# Side-chain swaps in a nanobody against a DUF47 family protein

The target, a DUF47 family protein from a Chlorobiaceae bacterium: MRANDLIKTIGNVIVEVDVIRSSLGRNTSDRVHLDNVRDELDTCQRKIVRSFIDENTEDFKKHAAALKEVDKELCRTIDDMKKLTETLANLDRFVSAVGKIVALIV

The starting nanobody (VHH): EVQLVESGGGLVQPGGSLRLSCAASGGTLSSRLVGWFRQAPGKEREFVAAIRPSSGNTAYADSVKGRFTISADNSKNTAYLQMNSLKPEDTAVYYCAKFVGFTDVDWGQGTLVTVSS

Predicted structure:
């Protein structure tokens, strides 16, 4: 996964999060969770857009591979509101994986 | 693989309305998120609206909230974008998108919307 692909992926996940949270009441715990995920992803995306990440390092390759694995699990559950608890857990893993890549910004 | 064909674009005056259609073939829209993106000349493609056809849940970019409405008709395998109160800044090629994963999106060929007096 290249840094430009990561920017696009984060944007698409934000769209998915926006679709899910639109169906939830503003003060429910699940809605608050999604609002926090959305804010963290937006912050991470902005940092990546304005920065340089060396895609050839072993650390980048490792964290990019981990992100791809999380993407698979998130994609499996995100379409099914009956699996919302699992989707929230996968979103937390996605945010964590993105955060590790953001930590590589020089 | 799903093939997406947009239609309904054209020239309209400010304040006018258009309805865009996105017909799918080779697969169903209802299995994943469907959306509209747009690209103005010299700009990056930007998100406009998305719907999950199975639940009817929607999301909109702030710049179009209250003016645009996305909908889906699962029996016709078609998504729609009703665009009201159009402004010159809405001028763009509008693309239908079906999410396959997060890095992969199936795109239509686009339909041009021009808002001009």
């Amino acid at each position: 996964m290249r840094a430009n692909d990561l920017i696009k992926t984060i944007g698409n996940v934000i769209v998915e999060v926006d679709v899910i949270r639109s169906s939830l009441g503003r003060n429910t715990s699940d809605r608050v969770h999604l609002d926090n995920v959305r804010d963290e992803l937006d912050t991470c995306q902005r940092k990546i857009v304005r920065s340089f990440i060396d895609e050839n390092t072993e650390d980048f390759k490792k964290h990019a591979a981990a992100l791809k694995e999380v993407d698979k699990e998130l994609c499996r559950t995100i379409d099914d509101m009956k699996k919302l608890t699992e989707t929230l857990a996968n979103l937390d893993r996605f945010v964590s994986a993105v955060g590790k890549i953001v930590a590589l910004i020089v | 693989e799903v093939q997406l064909v947009e239609s309904g674009g054209g020239l309209v005056q400010p304040g006018g309305s258009l309805r865009l259609s996105c017909a799918a073939s080779g697969g169903t829209l209802s299995s994943r998120l469907v959306g509209w993106f747009r690209q103005a000349p010299g700009k990056e493609r930007e998100f406009v609206a998305a719907i999950r056809p199975s639940s009817g849940n929607t999301a909109y970019a702030d710049s179009v909230k209250g003016r645009f409405t996305i909908s889906a008709d699962n029996s016709k395998n078609t998504a729609y974008l009703q665009m009201n109160s159009l402004k010159p800044e809405d001028t763009a090629v509008y693309y239908c998108a079906k999410f396959v994963g997060f890095t992969d999106v199936d795109w239509g060929q686009g339909t041009l919307v021009t808002v001009s007096s």

All structures and binding effects here were computed from modelled interfaces rather than measured. Residues are numbered sequentially along each chain, not by an antibody scheme.

The site lay mainly on two helical stretches of the target, T9 to S23 and D71 to I78, with D79 in the adjoining loop. It mixed hydrophobic residues, including V13, V15, V19 and I78, with the acids E16, D18, D71 and D79. Each design was made from the parent sequence, meaning the best so far, and its swaps were carried forward only if the prediction improved.

## The CDRs around target V15, E16 and D79

The first design combined S31A, R32Q, F102Y and V105T. Binder R32 had formed salt bridges with target E16 and D79, and F102 had nestled against both helices, while S31 and V105 had only grazed target D79 and N12, respectively. When these swaps were introduced, the predicted verdict for binding was severe impairment. No reliable pose emerged. Losing a positive charge beside the acids may have hurt, but no swap could be singled out.

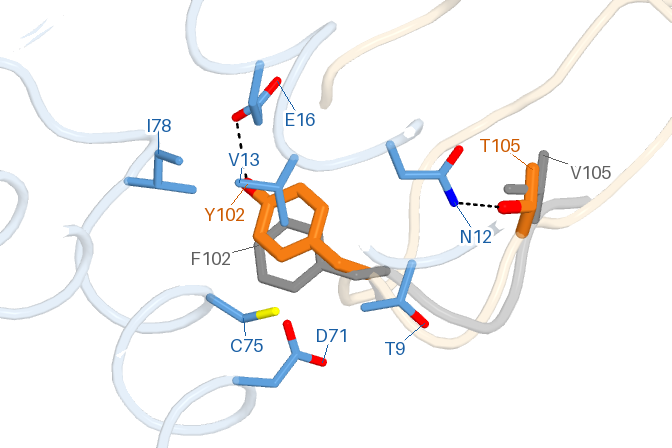
F102Y and V105T, with old side chains gray, new ones orange, and target residues including N12, V13 and D71 blue. Each close-up shows one of several predicted models, with close polar atoms joined by dashes; the description keeps to bonds found in a majority of the models.

Next came A50Y and V100I. Binder A50 had skimmed target V15 and V19, and V100 had skimmed target C75. Relative to the parent sequence, the pair seemed in the models to strongly disfavor complex formation. The binder could not be placed confidently. Tyrosine may have been too large for alanine's space, though it was not tested alone.

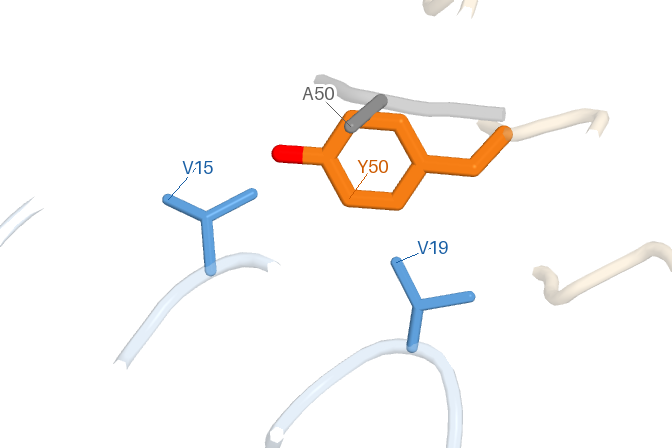
A50Y beside target V15 and V19.

R52F replaced a CDR2 arginine that had paired with target E16 and D79. Under this swap, predicted affinity moved sharply downward. No dependable pose was found, plausibly because a phenyl ring offered the acids neither charge nor hydrogen bonds.

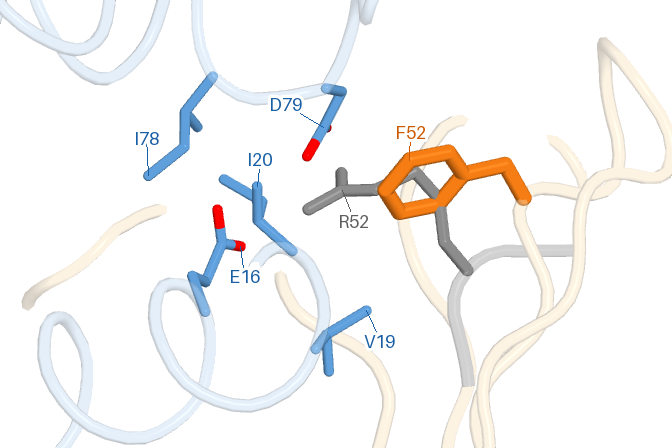
R52F with target E16, V19, I78 and D79.

F99N changed a CDR3 ring that had rested on target N12 and V15. With asparagine introduced, the computed verdict was a large impairment. The binding geometry became uncertain, suggesting that a short polar side chain could not replace the ring's broad packing surface.

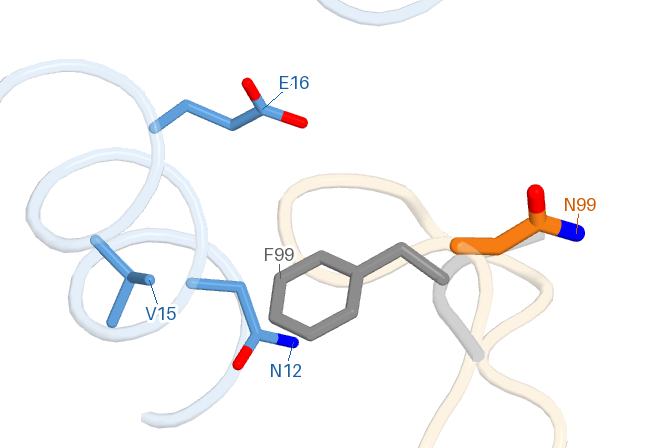
F99N near target N12, V15 and E16.

## CDR2 and CDR1 along target E16 to S22

R52N and T58N came together. Binder R52 had bridged target E16 and D79, while T58 had made a backbone hydrogen bond to target S22. Relative to the parent sequence, the pair was predicted to favor complex formation, and both swaps were kept. N52 hydrogen-bonded to the backbone of target D79, N58 preserved the S22 bond, and binder F99 gained packing on target E16. Salt bridges at position 52 thus appeared dispensable in this setting, although either swap could have supplied the gain.

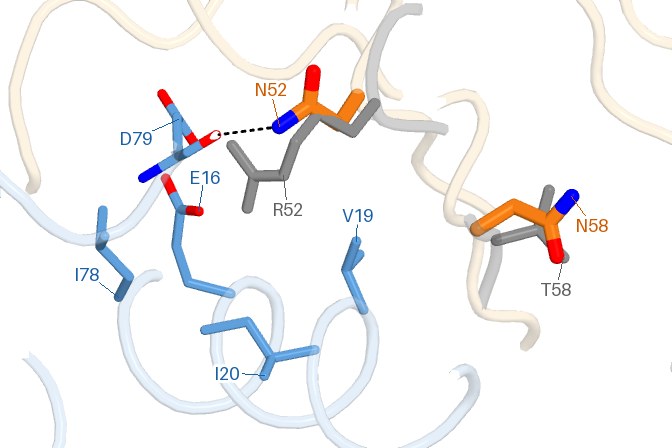
R52N and T58N, with target E16, V19, I78 and D79.

L33P altered a CDR1 leucine that had lain against target E16 and V19. Under this swap, modelled affinity moved downward. Proline still reached E16 but not V19, and binder F102 lost contact with target T9. Its shorter reach or constrained backbone probably loosened the fit.

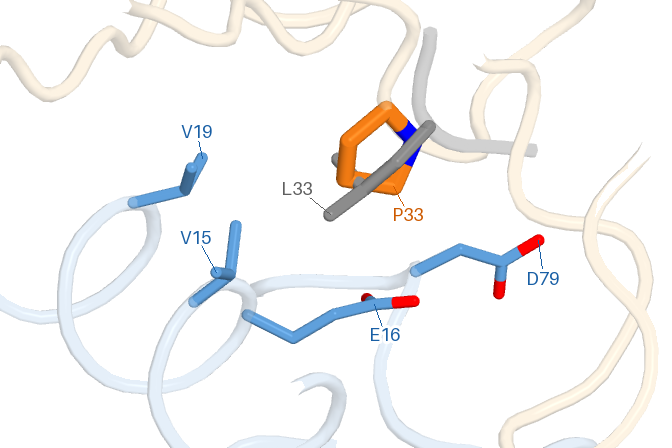
L33P beside target V15, E16 and V19.

N58S revisited the residue whose backbone bonded to target S22. Once serine was introduced, the predicted verdict was improvement, and S58 entered the parent sequence. The S22 bond persisted, while binder F102 stopped touching target E16. A smaller side chain may have fitted more easily, but the contacts did not explain the gain.

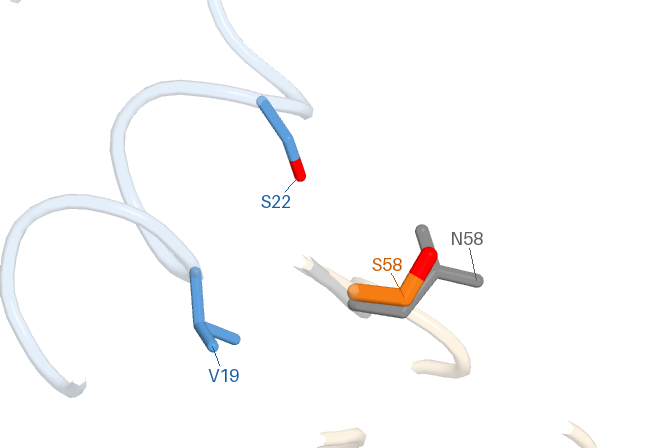
N58S near target V19 and S22.

S58Y then put an aromatic ring at the same position beside target S22. Relative to the parent sequence, it seemed to greatly disfavor the modelled complex. The backbone bond survived, but binder L33 and N52 lost their contacts with target D79, and F102 left target T9. Binder R32 gained packing on D79. The added bulk likely shifted the binder at a cost to distant contacts.

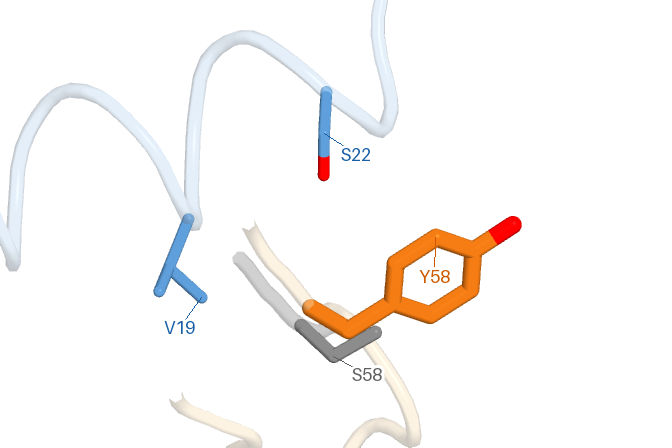
S58Y near target V19 and S22.

## CDR3 between target N12 and D71

F99R placed a positive charge where phenylalanine had covered target N12, V15 and E16. Under this swap, predicted affinity fell steeply. Arginine hydrogen-bonded to N12 and formed a salt bridge with E16, but the V15 contact disappeared, as did packing elsewhere on target D5, T9 and D79. As with F99N, polar groups seemed a poor substitute for hydrophobic coverage.

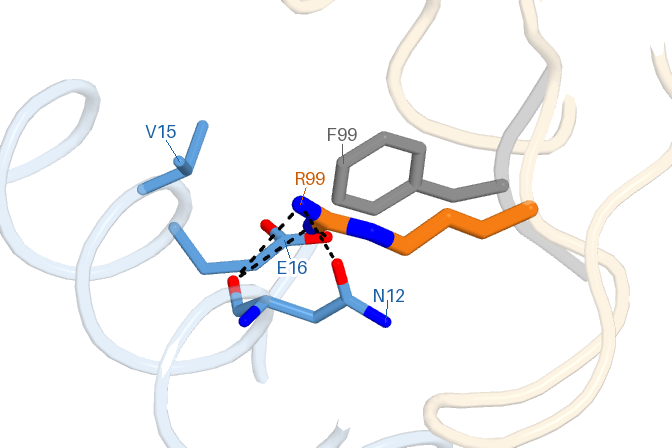
F99R with target N12, V15 and E16.

F102N removed a ring that had touched target T9, V13, D71, L74, C75 and I78. With this swap in place, the computed verdict was improvement, and N102 was carried forward. It retained the backbone bond to target N12, packed against V13 and D71, and added a hydrogen bond to D71. Binder R32 also reached target C75. An amide may have suited D71 better than a ring did, since covering an acid without offering a polar partner is costly.

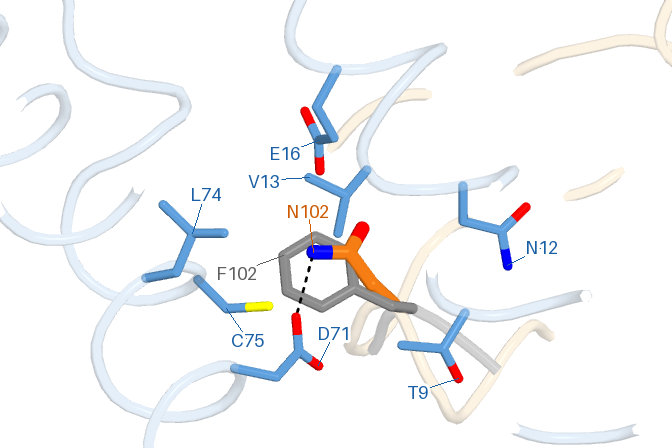
F102N among target N12, V13, D71 and C75.

## The loops across both helices

R32L, A50I, N102D and V105Q made up the next design. Binder R32 had paired with target E16 and D79, N102 had bonded to target N12 and D71, and A50 and V105 had made only glancing contacts. Relative to the parent sequence, the set was predicted to strongly disfavor complex formation. It yielded no trustworthy pose. Removing a positive charge and adding a negative one could have caused repulsion from this acidic site, though the individual effects were unresolved.

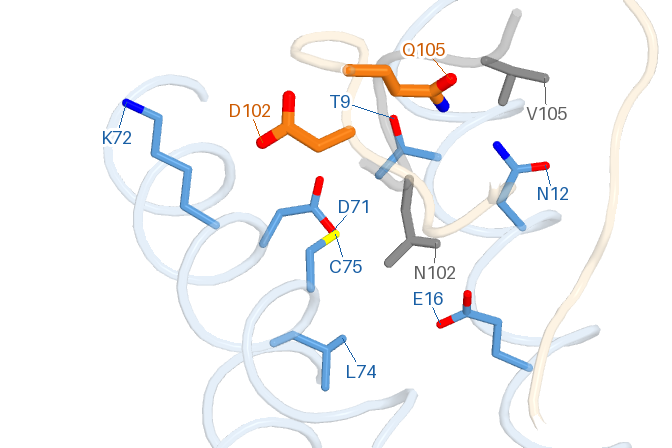
N102D and V105Q, with target N12, E16 and D71.

Another design combined S31K, L33I, N52R and V105T. Binder L33 had leaned on target E16 and V19, and N52 had bonded to the backbone of target D79. S31 and V105 had scarcely reached target D79 and N12, respectively. Under these swaps, predicted affinity moved upward, and all four joined the parent sequence.

K31 lay against target D79, I33 kept leucine's contacts, and T105 hydrogen-bonded to target N12. R52 packed against target I78 and D79 and took over the E16 salt bridge from binder R32, which now bonded to the backbone of target C75. Hydrogen bonds to target T9 and S23 were lost. Extra positive charge plausibly helped, but the credit belonged to the group.

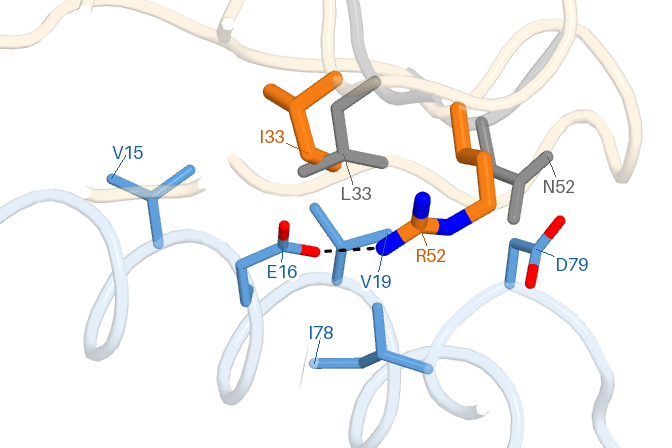
L33I and N52R, with target E16, V19, I78 and D79.

R32Y replaced the arginine that had packed against target C75 and bonded to its backbone. When tyrosine was introduced, the predicted verdict was severe impairment. No convincing pose remained. Arginine's charge and flexible reach probably mattered even without a salt bridge, consistent with the designs containing R32Q and R32L.

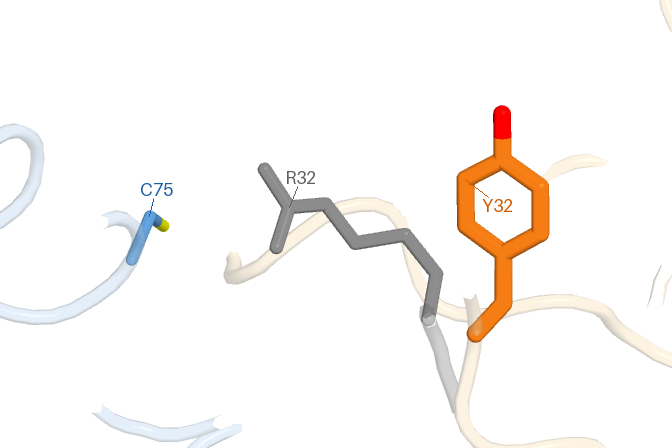
R32Y beside target C75.

F99P and D104T both altered CDR3, where F99 had covered target N12, V15 and E16, and D104 had brushed N12. Relative to the parent sequence, the pair seemed to heavily disfavor the computed complex. The binder adopted a different pose, with P99 only skimming target I7, K8 and G11, and T104 making no consistent contact. Loss of the ring was a likely contributor, given the earlier swaps at position 99.

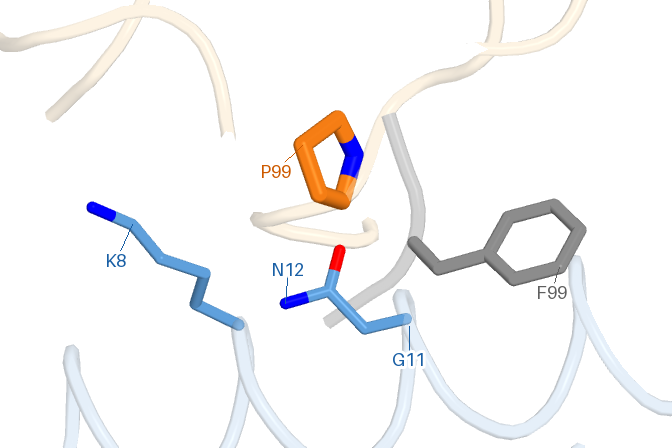
F99P near target K8, G11 and N12, with the old binder laid onto the new pose.

## The CDR2 contact with target E16, I78 and D79

R52F was tried again in the newer parent sequence, where arginine had paired with target E16 and rested on I78 and D79. Under this swap, modelled affinity dropped sharply. F52 packed against all of these and target V19, while binder R32 traded its bond to target C75 for an E16 salt bridge, and K31 lost target D79. Packing apparently could not compensate for a nonpolar ring between acids.

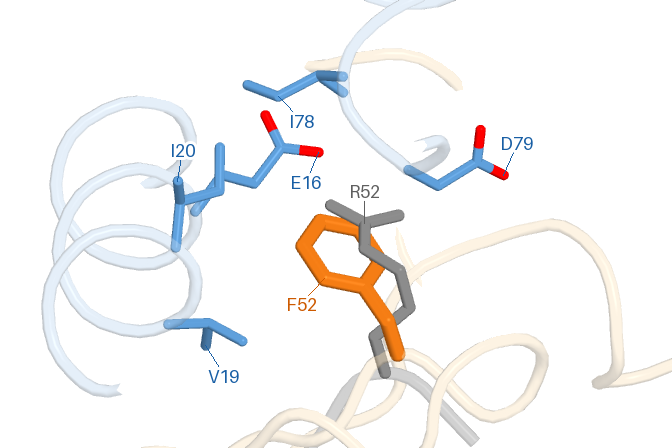
R52F among target E16, V19, I78 and D79.

R52K kept the positive charge of the same arginine beside target E16. With lysine introduced, the predicted verdict was a large impairment. K52 formed salt bridges with target E16 and D79 and bonded to the backbone of I78, yet lacked arginine's packing. Binder K31 and R32 changed contacts just as under R52F. Charge alone seemed insufficient, and arginine's flat guanidinium group may have better supported the neighboring CDR1 arrangement.

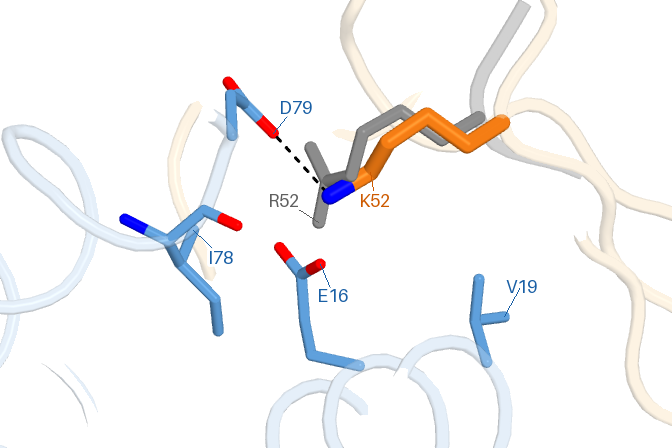
R52K among target E16, I78 and D79.

## The center and edges of the site

R52Y, N57Y, S58L and T103R were combined. Alongside the R52 salt bridge to target E16, binder N57 had grazed target V19 and S23, S58 had bonded to target S22, and T103 had touched target M1 and D71. Relative to the parent sequence, the set was predicted to greatly disfavor complex formation. No pose could be assigned with confidence. The changes at 52 and 58 resembled earlier unfavorable swaps, but their shares of the loss were unknown.

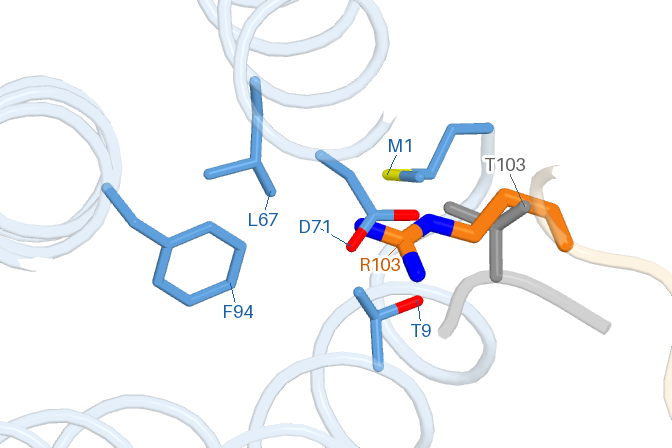
T103R near target M1, T9 and D71, with the variant laid onto the earlier design's pose.

I33Y, S58L, N102Y and T105E spanned all three CDRs. Binder I33 had contacted target E16 and V19, while S58, N102 and T105 had hydrogen-bonded to target residues S22, D71 and N12, respectively. Under these swaps, predicted affinity moved far downward. In a changed pose, Y33 still met target E16 and V19, but Y102 lay on target V49, and L58 and E105 had no lasting partners. Added bulk and negative charge may together have displaced the binder.

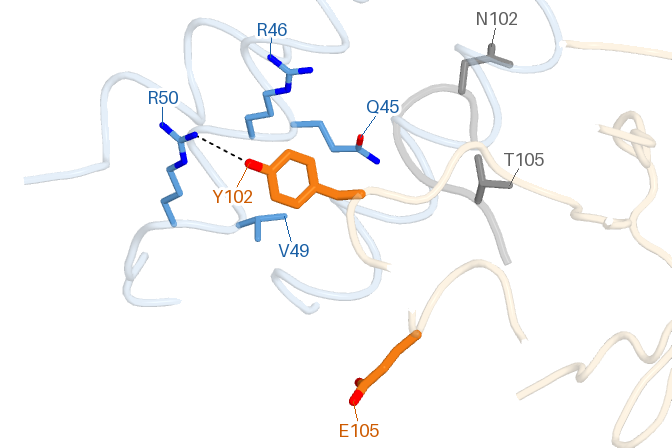
N102Y and T105E, with target Q45, R46, V49 and R50 and the old binder laid onto the new pose.

## The whole interface

The best design overall: EVQLVESGGGLVQPGGSLRLSCAASGGTLSKRIVGWFRQAPGKEREFVAAIRPSSGNSAYADSVKGRFTISADNSKNTAYLQMNSLKPEDTAVYYCAKFVGNTDTDWGQGTLVTVSS

It carried S31K, L33I, T58S, F102N and V105T, with position 52 restored to arginine. Its interface was modelled confidently, and its predicted binding was far better than that of the starting nanobody.

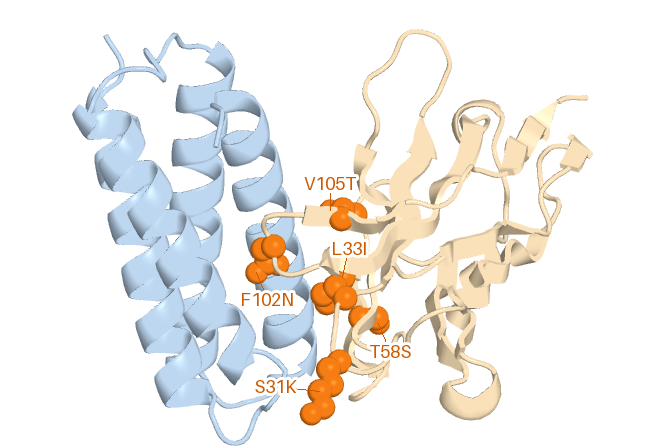
The final complex, with the target pale blue, the binder pale orange, and side chains that differ from the start as orange spheres.

The predictions favored a binder that covered target V15 and V19 with hydrophobic side chains: F99 and framework F47 on the former, I33 and A59 on the latter. Around target E16, C75 and D79, they favored arginines at binder positions 32 and 52, although asparagine had served at 52 in an earlier setting. Small polar residues suited the flanks, with S58 beside target S22 and N102 bonding to target D71. Binder K31, I33 and T105 were supported only as part of a group.

The predictions argued against replacing the F99 ring, putting proline at 33 or lysine at 52, and placing aromatic residues at 32, 52 or 58. Added acids also looked unfavorable, though they appeared only in combinations. Overall, the models preferred nonpolar cover for the target's V15 and V19 and well-fitting polar or positive partners for its acids.